# Side-chain edits in a minibinder against an H-NS-like protein

The starting design is a helical minibinder of 93 residues, and modelling finds no reliable placement for it on its target, a DNA-binding protein H-NS-like C-terminal domain-containing protein from Burkholderiaceae. All structures and binding effects described here are computed, and none is an experimental measurement.

Target sequence: MSLESERAAAIVWIRVQMARHGLTLADLQAAGCFAVVVPPPAPAPAPTRTYRDAEGRKWDGQGEMPAWLQWAVNAGQSAEHFRVG

Starting binder sequence: SEWLRRLSPEDRRHYDYGLRAARYELPGGSEAERERRARAIIEDQRRQPKGMSRLEAVRFIRRKGRRLLIRARGDPELASRIVLNAMAAARSQ

Structure prediction before any mutation:
Amino acid sequence: MSLESERAAAIVWIRVQMARHGLTLADLQAAGCFAVVVPPPAPAPAPTRTYRDAEGRKWDGQGEMPAWLQWAVNAGQSAEHFRVG
Amino acid sequence: SEWLRRLSPEDRRHYDYGLRAARYELPGGSEAERERRARAIIEDQRRQPKGMSRLEAVRFIRRKGRRLLIRARGDPELASRIVLNAMAAARSQ
């Protein structure tokens, strides 16, 4: 069984690094050392801007521009003409 | 041994601490195993850039210890062992 001796060796390694550099658990926590590797959450939403066309299609200003708005912009209209918020 | 004799005073302190920590963390292990672990840590340190800031050191620990540190988040006893033993070692002279 090679399992727990490698875990113990890793603990010793971490402890020596912390002692060498004057680090605490709080330092490691603040740097995210105990975090699970996950994609970052979506950014906090910016203040919402609402765009609406005459047919009632809506867009909140987040992510890629919808096709109905992109077509208008490609035709030379300003996206601000559709803004309602 | 010759390797041990050539350590700087600072590296010797960290080796001695690593040996004490290895005795605590490997209570059923042999002293030769503990000595091998303590030496391996010093040799790993020699391959690191000199003069790491505290922030660089934390990033280095995060990168090198990622798997264990992630498991420690899910294992409060492991997290406590890392913290308590590091704090005890910081006070020991």

Each round makes one edit to the baseline, the best binder so far.

## Round 1: Asn85→Glu

Asn85→Glu, in binder helix 5, is predicted to be deleterious. The edit replaces a neutral amide with a longer, negatively charged side chain. Neither version can be placed on the target with confidence, so contacts cannot explain the result.

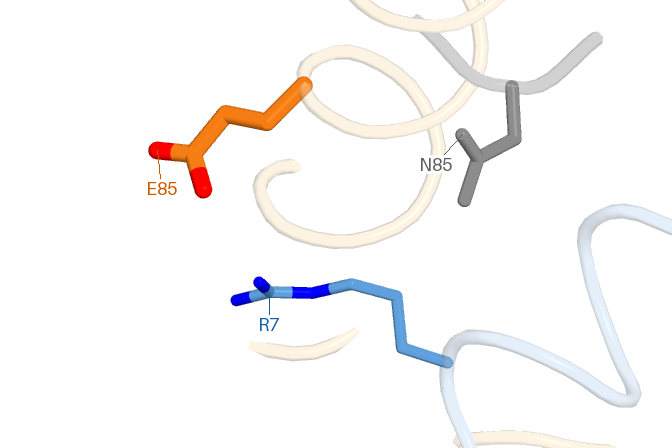
Asn85→Glu near target Arg7, with the old binder overlaid on the new pose, the old side chain gray, the new one orange and the target residue blue. Each close-up shows one of several predicted models, with close polar atoms joined by dashes; the discussion ignores those that don't recur across predictions.

## Round 2: Gly18→Trp

For Gly18→Trp in helix 2, the predicted effect is negative. The smallest residue gives way to the bulkiest, but the binder still lacks a dependable pose, and what the indole ring would touch is unknown.

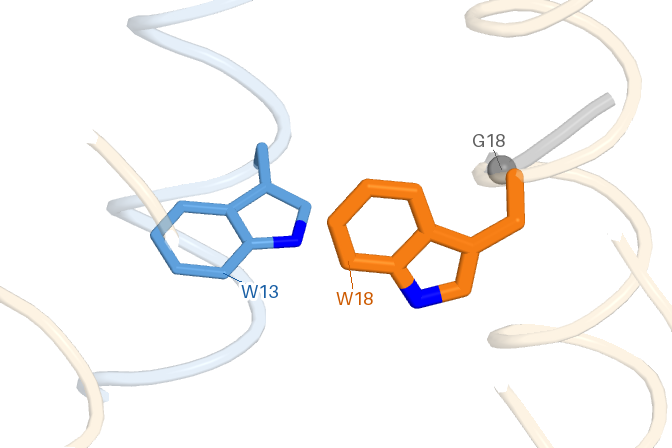
Overlay of the binders before and after Gly18→Trp, with target Trp13.

## Round 3: Ala57→Asp

Ala57→Asp, in helix 4, is expected to reduce affinity. Aspartate adds a charge and is generally less suited to a helix than alanine. Either property could matter, but the placement is too uncertain to tell.

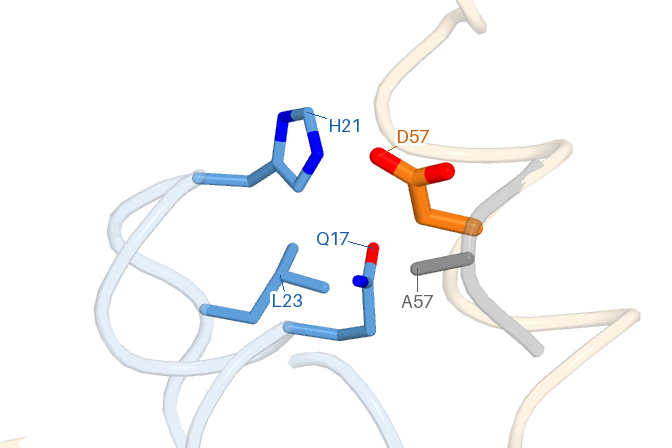
Ala57→Asp in overlay, with target Gln17, His21 and Leu23.

## Round 4: Gln45→Lys

Gln45→Lys, in helix 3, is predicted to be damaging. An amide that can both donate and accept hydrogen bonds becomes a positively charged group that only donates. No trustworthy interface emerges to account for the decline.

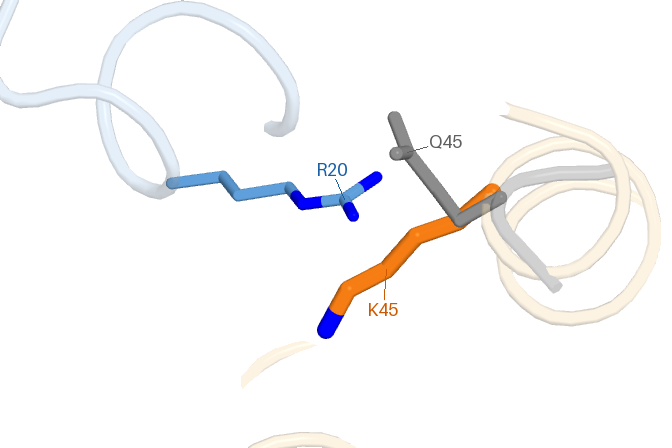
Gln45→Lys in overlay, with target Arg20.

## Round 5: Ile41→Phe

The predicted effect of Ile41→Phe, also in helix 3, is negative. The position stays hydrophobic but trades a branched side chain for a larger, flat ring. The pose remains unresolved, leaving the cause open, and the starting design is still the baseline.

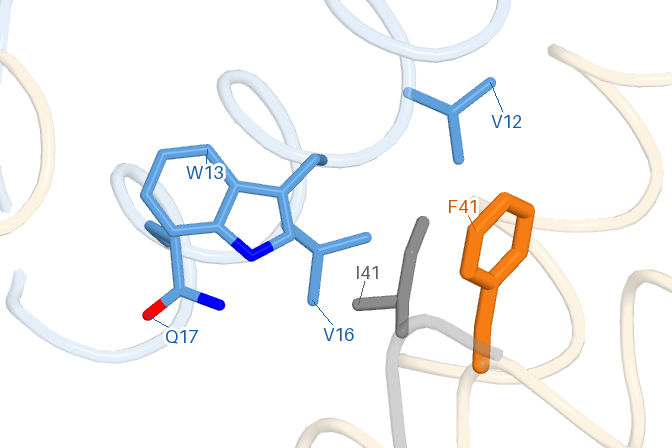
Ile41→Phe with target Val12, Trp13, Val16 and Gln17.

## Round 6: Tyr24→Glu

Tyr24→Glu, in helix 2, is expected to enhance affinity. The binder now adopts a well-defined pose, in which its Glu24 forms a salt bridge with Arg15 on the target's long N-terminal helix. Tyrosine offers no negative charge to pair with arginine, so the carboxylate plausibly helps to fix the binder's position along that helix. The Glu24 variant becomes the baseline.

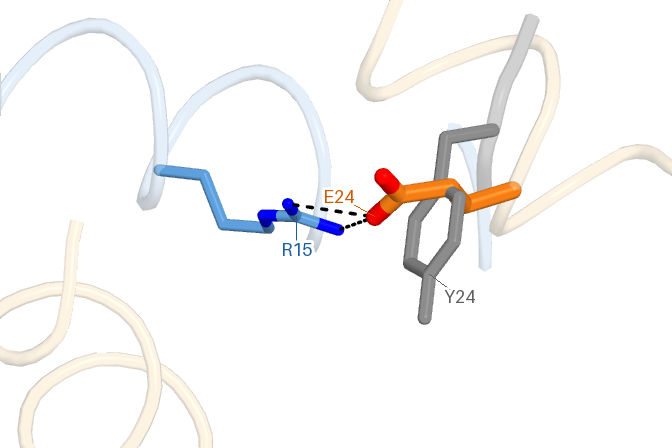
Tyr24→Glu with target Arg15.

## Round 7: Ala86→Leu

Ala86→Leu, in helix 5, is predicted to be deleterious. The alanine rests against target Ile14, whereas leucine reaches both Ile11 and Ile14, and the pose shifts. Binder Ile61 gains contact with target Leu28, and binder Arg62 hydrogen-bonds to the backbone of target Ala31. In exchange, binder Arg37 loses its salt bridge to target Glu6, while binder Leu55 and Leu69 part from target Ala31 and Arg7, respectively.

Leucine matches the chemistry of this hydrophobic patch, but it may be too large to fit without displacing the binder. Ala86 stays.

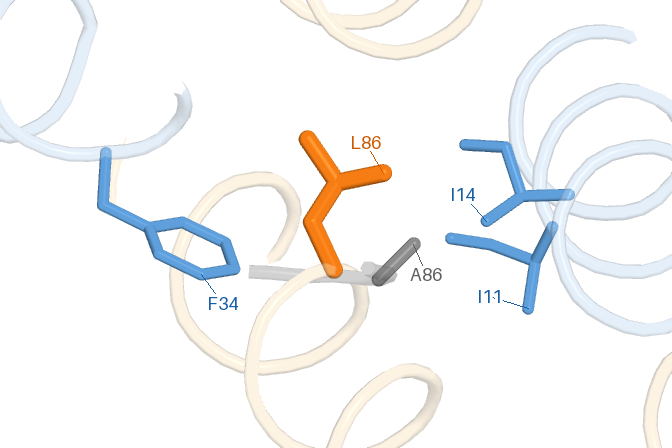
Ala86→Leu with target Ile11, Ile14 and Phe34.

## Round 8: Arg37→Ile

Arg37→Ile, in helix 3, is predicted to be neutral. The arginine hydrogen-bonds to target Ser5, pairs with the charge of Glu6 and lies against Ala9. Isoleucine gives up the polar interactions, keeps Ala9 and adds target Val12. Elsewhere, binder Glu25, Leu26 and Ile61 pick up target Ala8, Glu4 and Trp13, respectively, and binder Ala88 leaves target Phe34. The added packing appears roughly to offset the losses, and the baseline keeps Arg37.

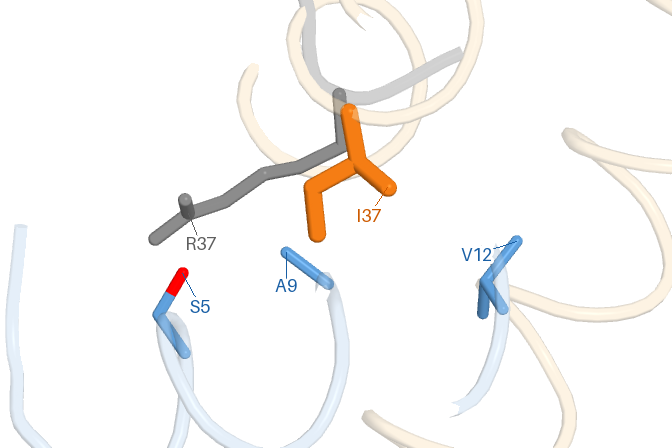
Arg37→Ile in overlay, with target Ser5, Ala9 and Val12.

## Round 9: Arg91→Phe

Arg91→Phe, in helix 5, is expected to leave affinity about the same. Arginine contacts target Leu25, while the phenyl ring spreads across target Met18, Leu23, Thr24, Leu25 and Leu28. Binder Ala72 also meets target Arg7. An aromatic ring is chemically suited to this largely nonpolar surface, so the lack of benefit may reflect a cost of accommodating its bulk. The edit is not retained.

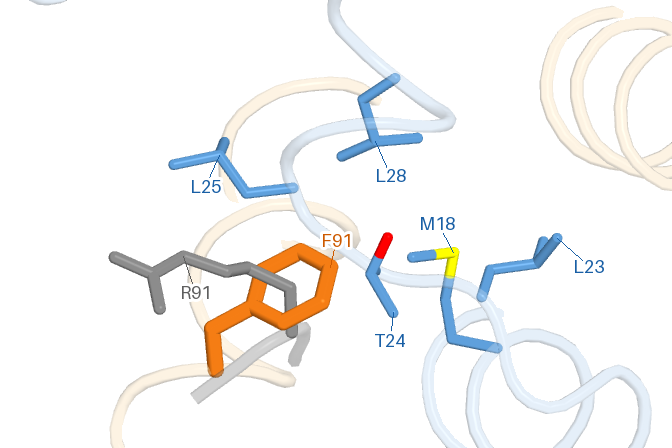
Arg91→Phe in overlay, with target Met18, Leu23, Thr24, Leu25 and Leu28.

## Round 10: Glu24→Gly

Glu24→Gly is expected to reduce affinity sharply. Removing the side chain eliminates the salt bridge to target Arg15, and the binder can no longer be placed reliably. Glycine may also loosen helix 2, but tyrosine gives no settled pose either, which points to the missing carboxylate as the common cause. Glu24 remains in the baseline.

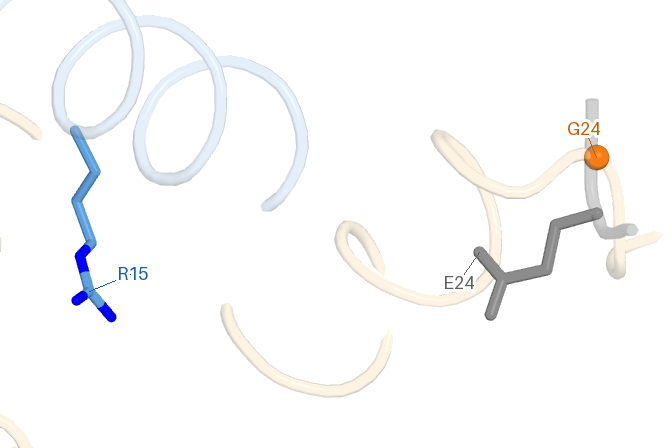
Glu24→Gly with target Arg15.

## Round 11: Arg91→Ala

Arg91→Ala is predicted to be strongly advantageous. Alanine keeps the contact with target Leu25 and adds neighbouring Thr24. The gain comes even though binder Glu33 and Arg37 lose their hydrogen bonds to target Ser5 and binder Ala88 separates from target Phe34.

The contacts alone do not explain so large an effect. Since arginine and phenylalanine fare alike and alanine surpasses both, a reasonable inference is that a small side chain lets the end of helix 5 sit more comfortably against the target. Ala91 joins Glu24 in the baseline.

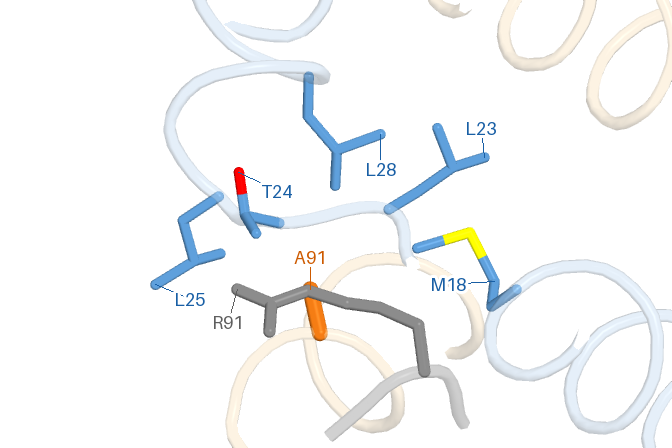
Arg91→Ala with target Met18, Leu23, Thr24, Leu25 and Leu28.

## Round 12: Arg73→Tyr

For Arg73→Tyr in helix 4, the predicted effect is positive. The arginine has no persistent partner on the target, whereas tyrosine lies against target Arg7. The hydrogen bonds from binder Glu33 and Arg37 to target Ser5 return, and binder Gln45 gains packing against target Gln17. Binder Ile61, Leu69 and Ile82 lose touch with target Ile14, Arg7 and Ile11, respectively.

The edit probably helps by removing a like charge near target Arg7 and offering it an aromatic surface instead. Tyr73 is carried forward.

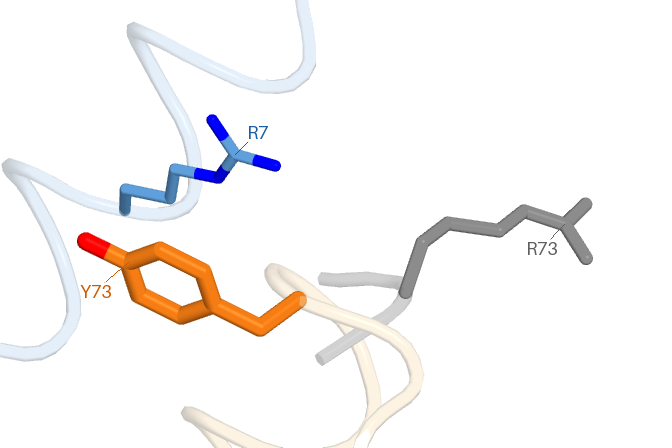
Arg73→Tyr in overlay, with target Arg7.

## Round 13: Ser92→Met

Ser92→Met, at the end of helix 5, is predicted to be tolerated, with no clear gain. Serine only grazes target Leu25, and the longer, nonpolar methionine makes fuller contact with it. So close to the binder's C-terminus, that contact may be too exposed to contribute much. The baseline keeps Ser92.

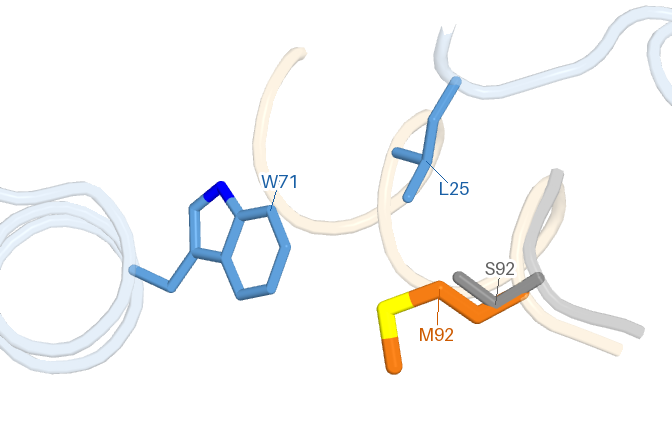
Ser92→Met in overlay, with target Leu25 and Trp71.

## Round 14: Lys64→Arg

The predicted effect of Lys64→Arg, in helix 4, is negligible. Both side chains lie against target Trp13. Each presents a long aliphatic stem and a positive charge to the indole ring, which likely makes them interchangeable here. Lys64 is retained.

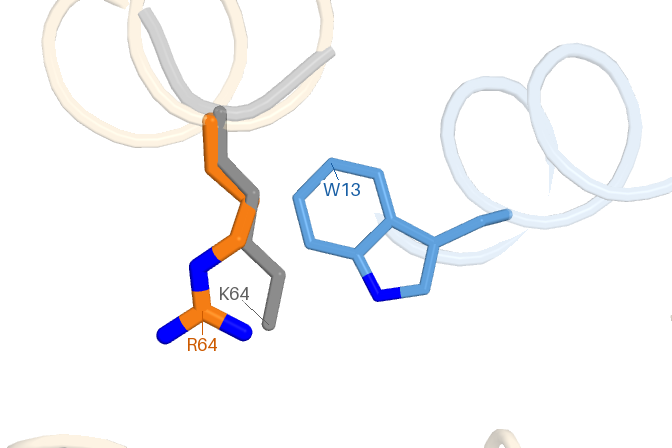
Lys64→Arg with target Trp13.

## Round 15: Ala86→Val

Ala86→Val is predicted to be neutral. Valine adds target Ile11 to the existing Ile14 contact, and binder Leu69 also reaches target Ile14. The displacement seen with leucine on an earlier baseline does not recur. The site thus seems to have room for a modestly larger side chain without rewarding it, and Ala86 stays.

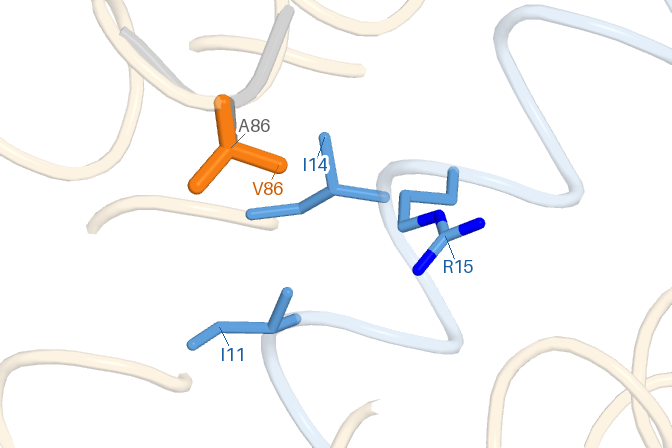
Ala86→Val with target Ile11, Ile14 and Arg15.

## Round 16: Glu25→Gln

Glu25→Gln, in helix 2, is expected to have little effect on affinity. The similarly shaped glutamine preserves the packing against target Ala8, Ile11 and Val12 but loses the salt bridge to target Arg15. Binder Glu24 also pairs with that arginine, which may make the charge at position 25 dispensable. The baseline is unchanged.

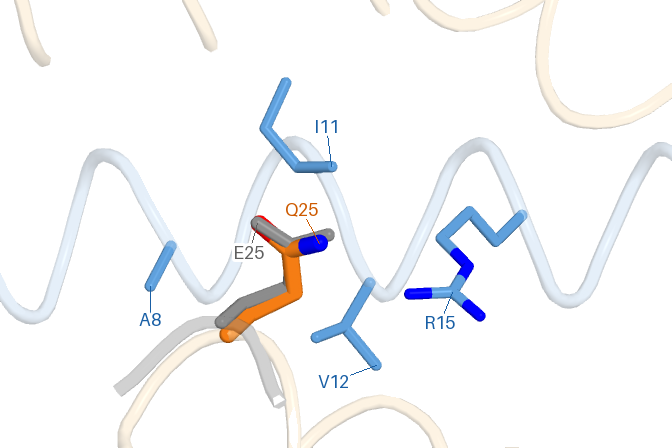
Glu25→Gln with target Ala8, Ile11, Val12 and Arg15.

## Round 17: Leu26→Met

Leu26→Met, in the loop after helix 2, is predicted to be tolerated without benefit. Leucine touches target Ser5 and Ala8, while methionine touches Ala8 and Ala9, and binder Glu25 loses its own contact with target Ala8. The edit appears to redistribute the packing without improving it, and Leu26 stays.

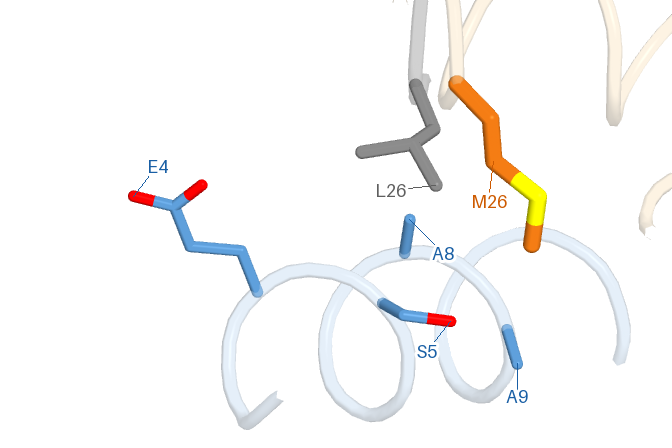
Leu26→Met with target Glu4, Ser5, Ala8 and Ala9.

## Round 18: Gln45→Asp

Gln45→Asp is predicted to be damaging. Glutamine hydrogen-bonds to target Gln17 and lies against both Gln17 and Arg20. Aspartate keeps the hydrogen bond and the Arg20 contact and adds a salt bridge to Arg20, but it loses the packing against Gln17. The new charge pair may not repay aspartate's shorter reach, its cost of shedding water and its poorer fit in a helix. Gln45 is retained.

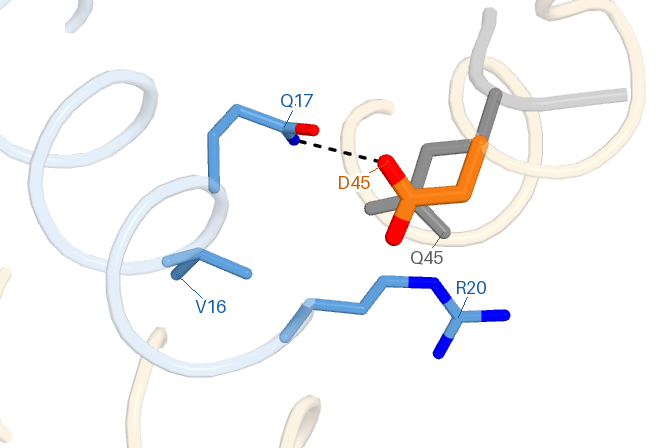
Gln45→Asp with target Val16, Gln17 and Arg20.

## The top-ranked design

The best variant is the baseline from round 12, Tyr24→Glu + Arg73→Tyr + Arg91→Ala. It is expected to bind far better than the starting design, and its interface is predicted with confidence.

Final binder sequence: SEWLRRLSPEDRRHYDYGLRAAREELPGGSEAERERRARAIIEDQRRQPKGMSRLEAVRFIRRKGRRLLIRAYGDPELASRIVLNAMAAAASQ

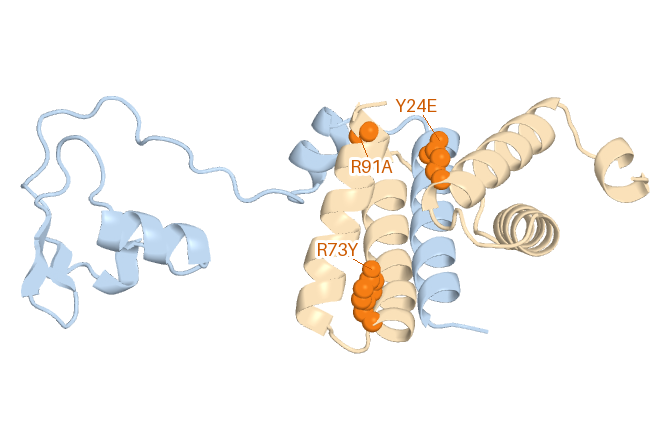
The whole final complex, with the target pale blue, the binder pale orange and the side chains from Tyr24→Glu + Arg73→Tyr + Arg91→Ala as orange spheres.

## What this target wants from a binder

The predictions favor a binder that gathers several helices around the target's N-terminal helix and the segment after it. Hydrophobic side chains supply much of the modelled interface. Binder Ile41, Phe60 and Leu68 meet target Trp13; binder Val83 and Ala86 meet target Ile14; and binder Val58, Ile61 and Met87 together cover target Met18, Leu23 and Leu28. Polar links include binder Asp44 to target Trp13, binder Gln48 to target Gln17 and Arg20, and binder Arg54 to target Asp27. Most of these positions are never edited, so their roles rest on the modelled structure alone.

The clearest predicted preferences are an acidic side chain at binder position 24 for target Arg15, a small one at 91 beside target Thr24 and Leu25, and tyrosine over arginine at 73 against target Arg7. At position 45, neutral glutamine outranks both charged alternatives tried. Positions 25, 26, 37, 64 and 92 accept the tested replacements with little change.

The predictions disfavor removing the carboxylate at 24 or enlarging 86 as far as leucine. Trp18, Phe41, Asp57 and Glu85 also rank lower, although only in a binder whose placement is uncertain. A broader contact patch or an extra salt bridge does not by itself improve predicted affinity, and the favored side chains appear to be those that match both the local charge and the available space.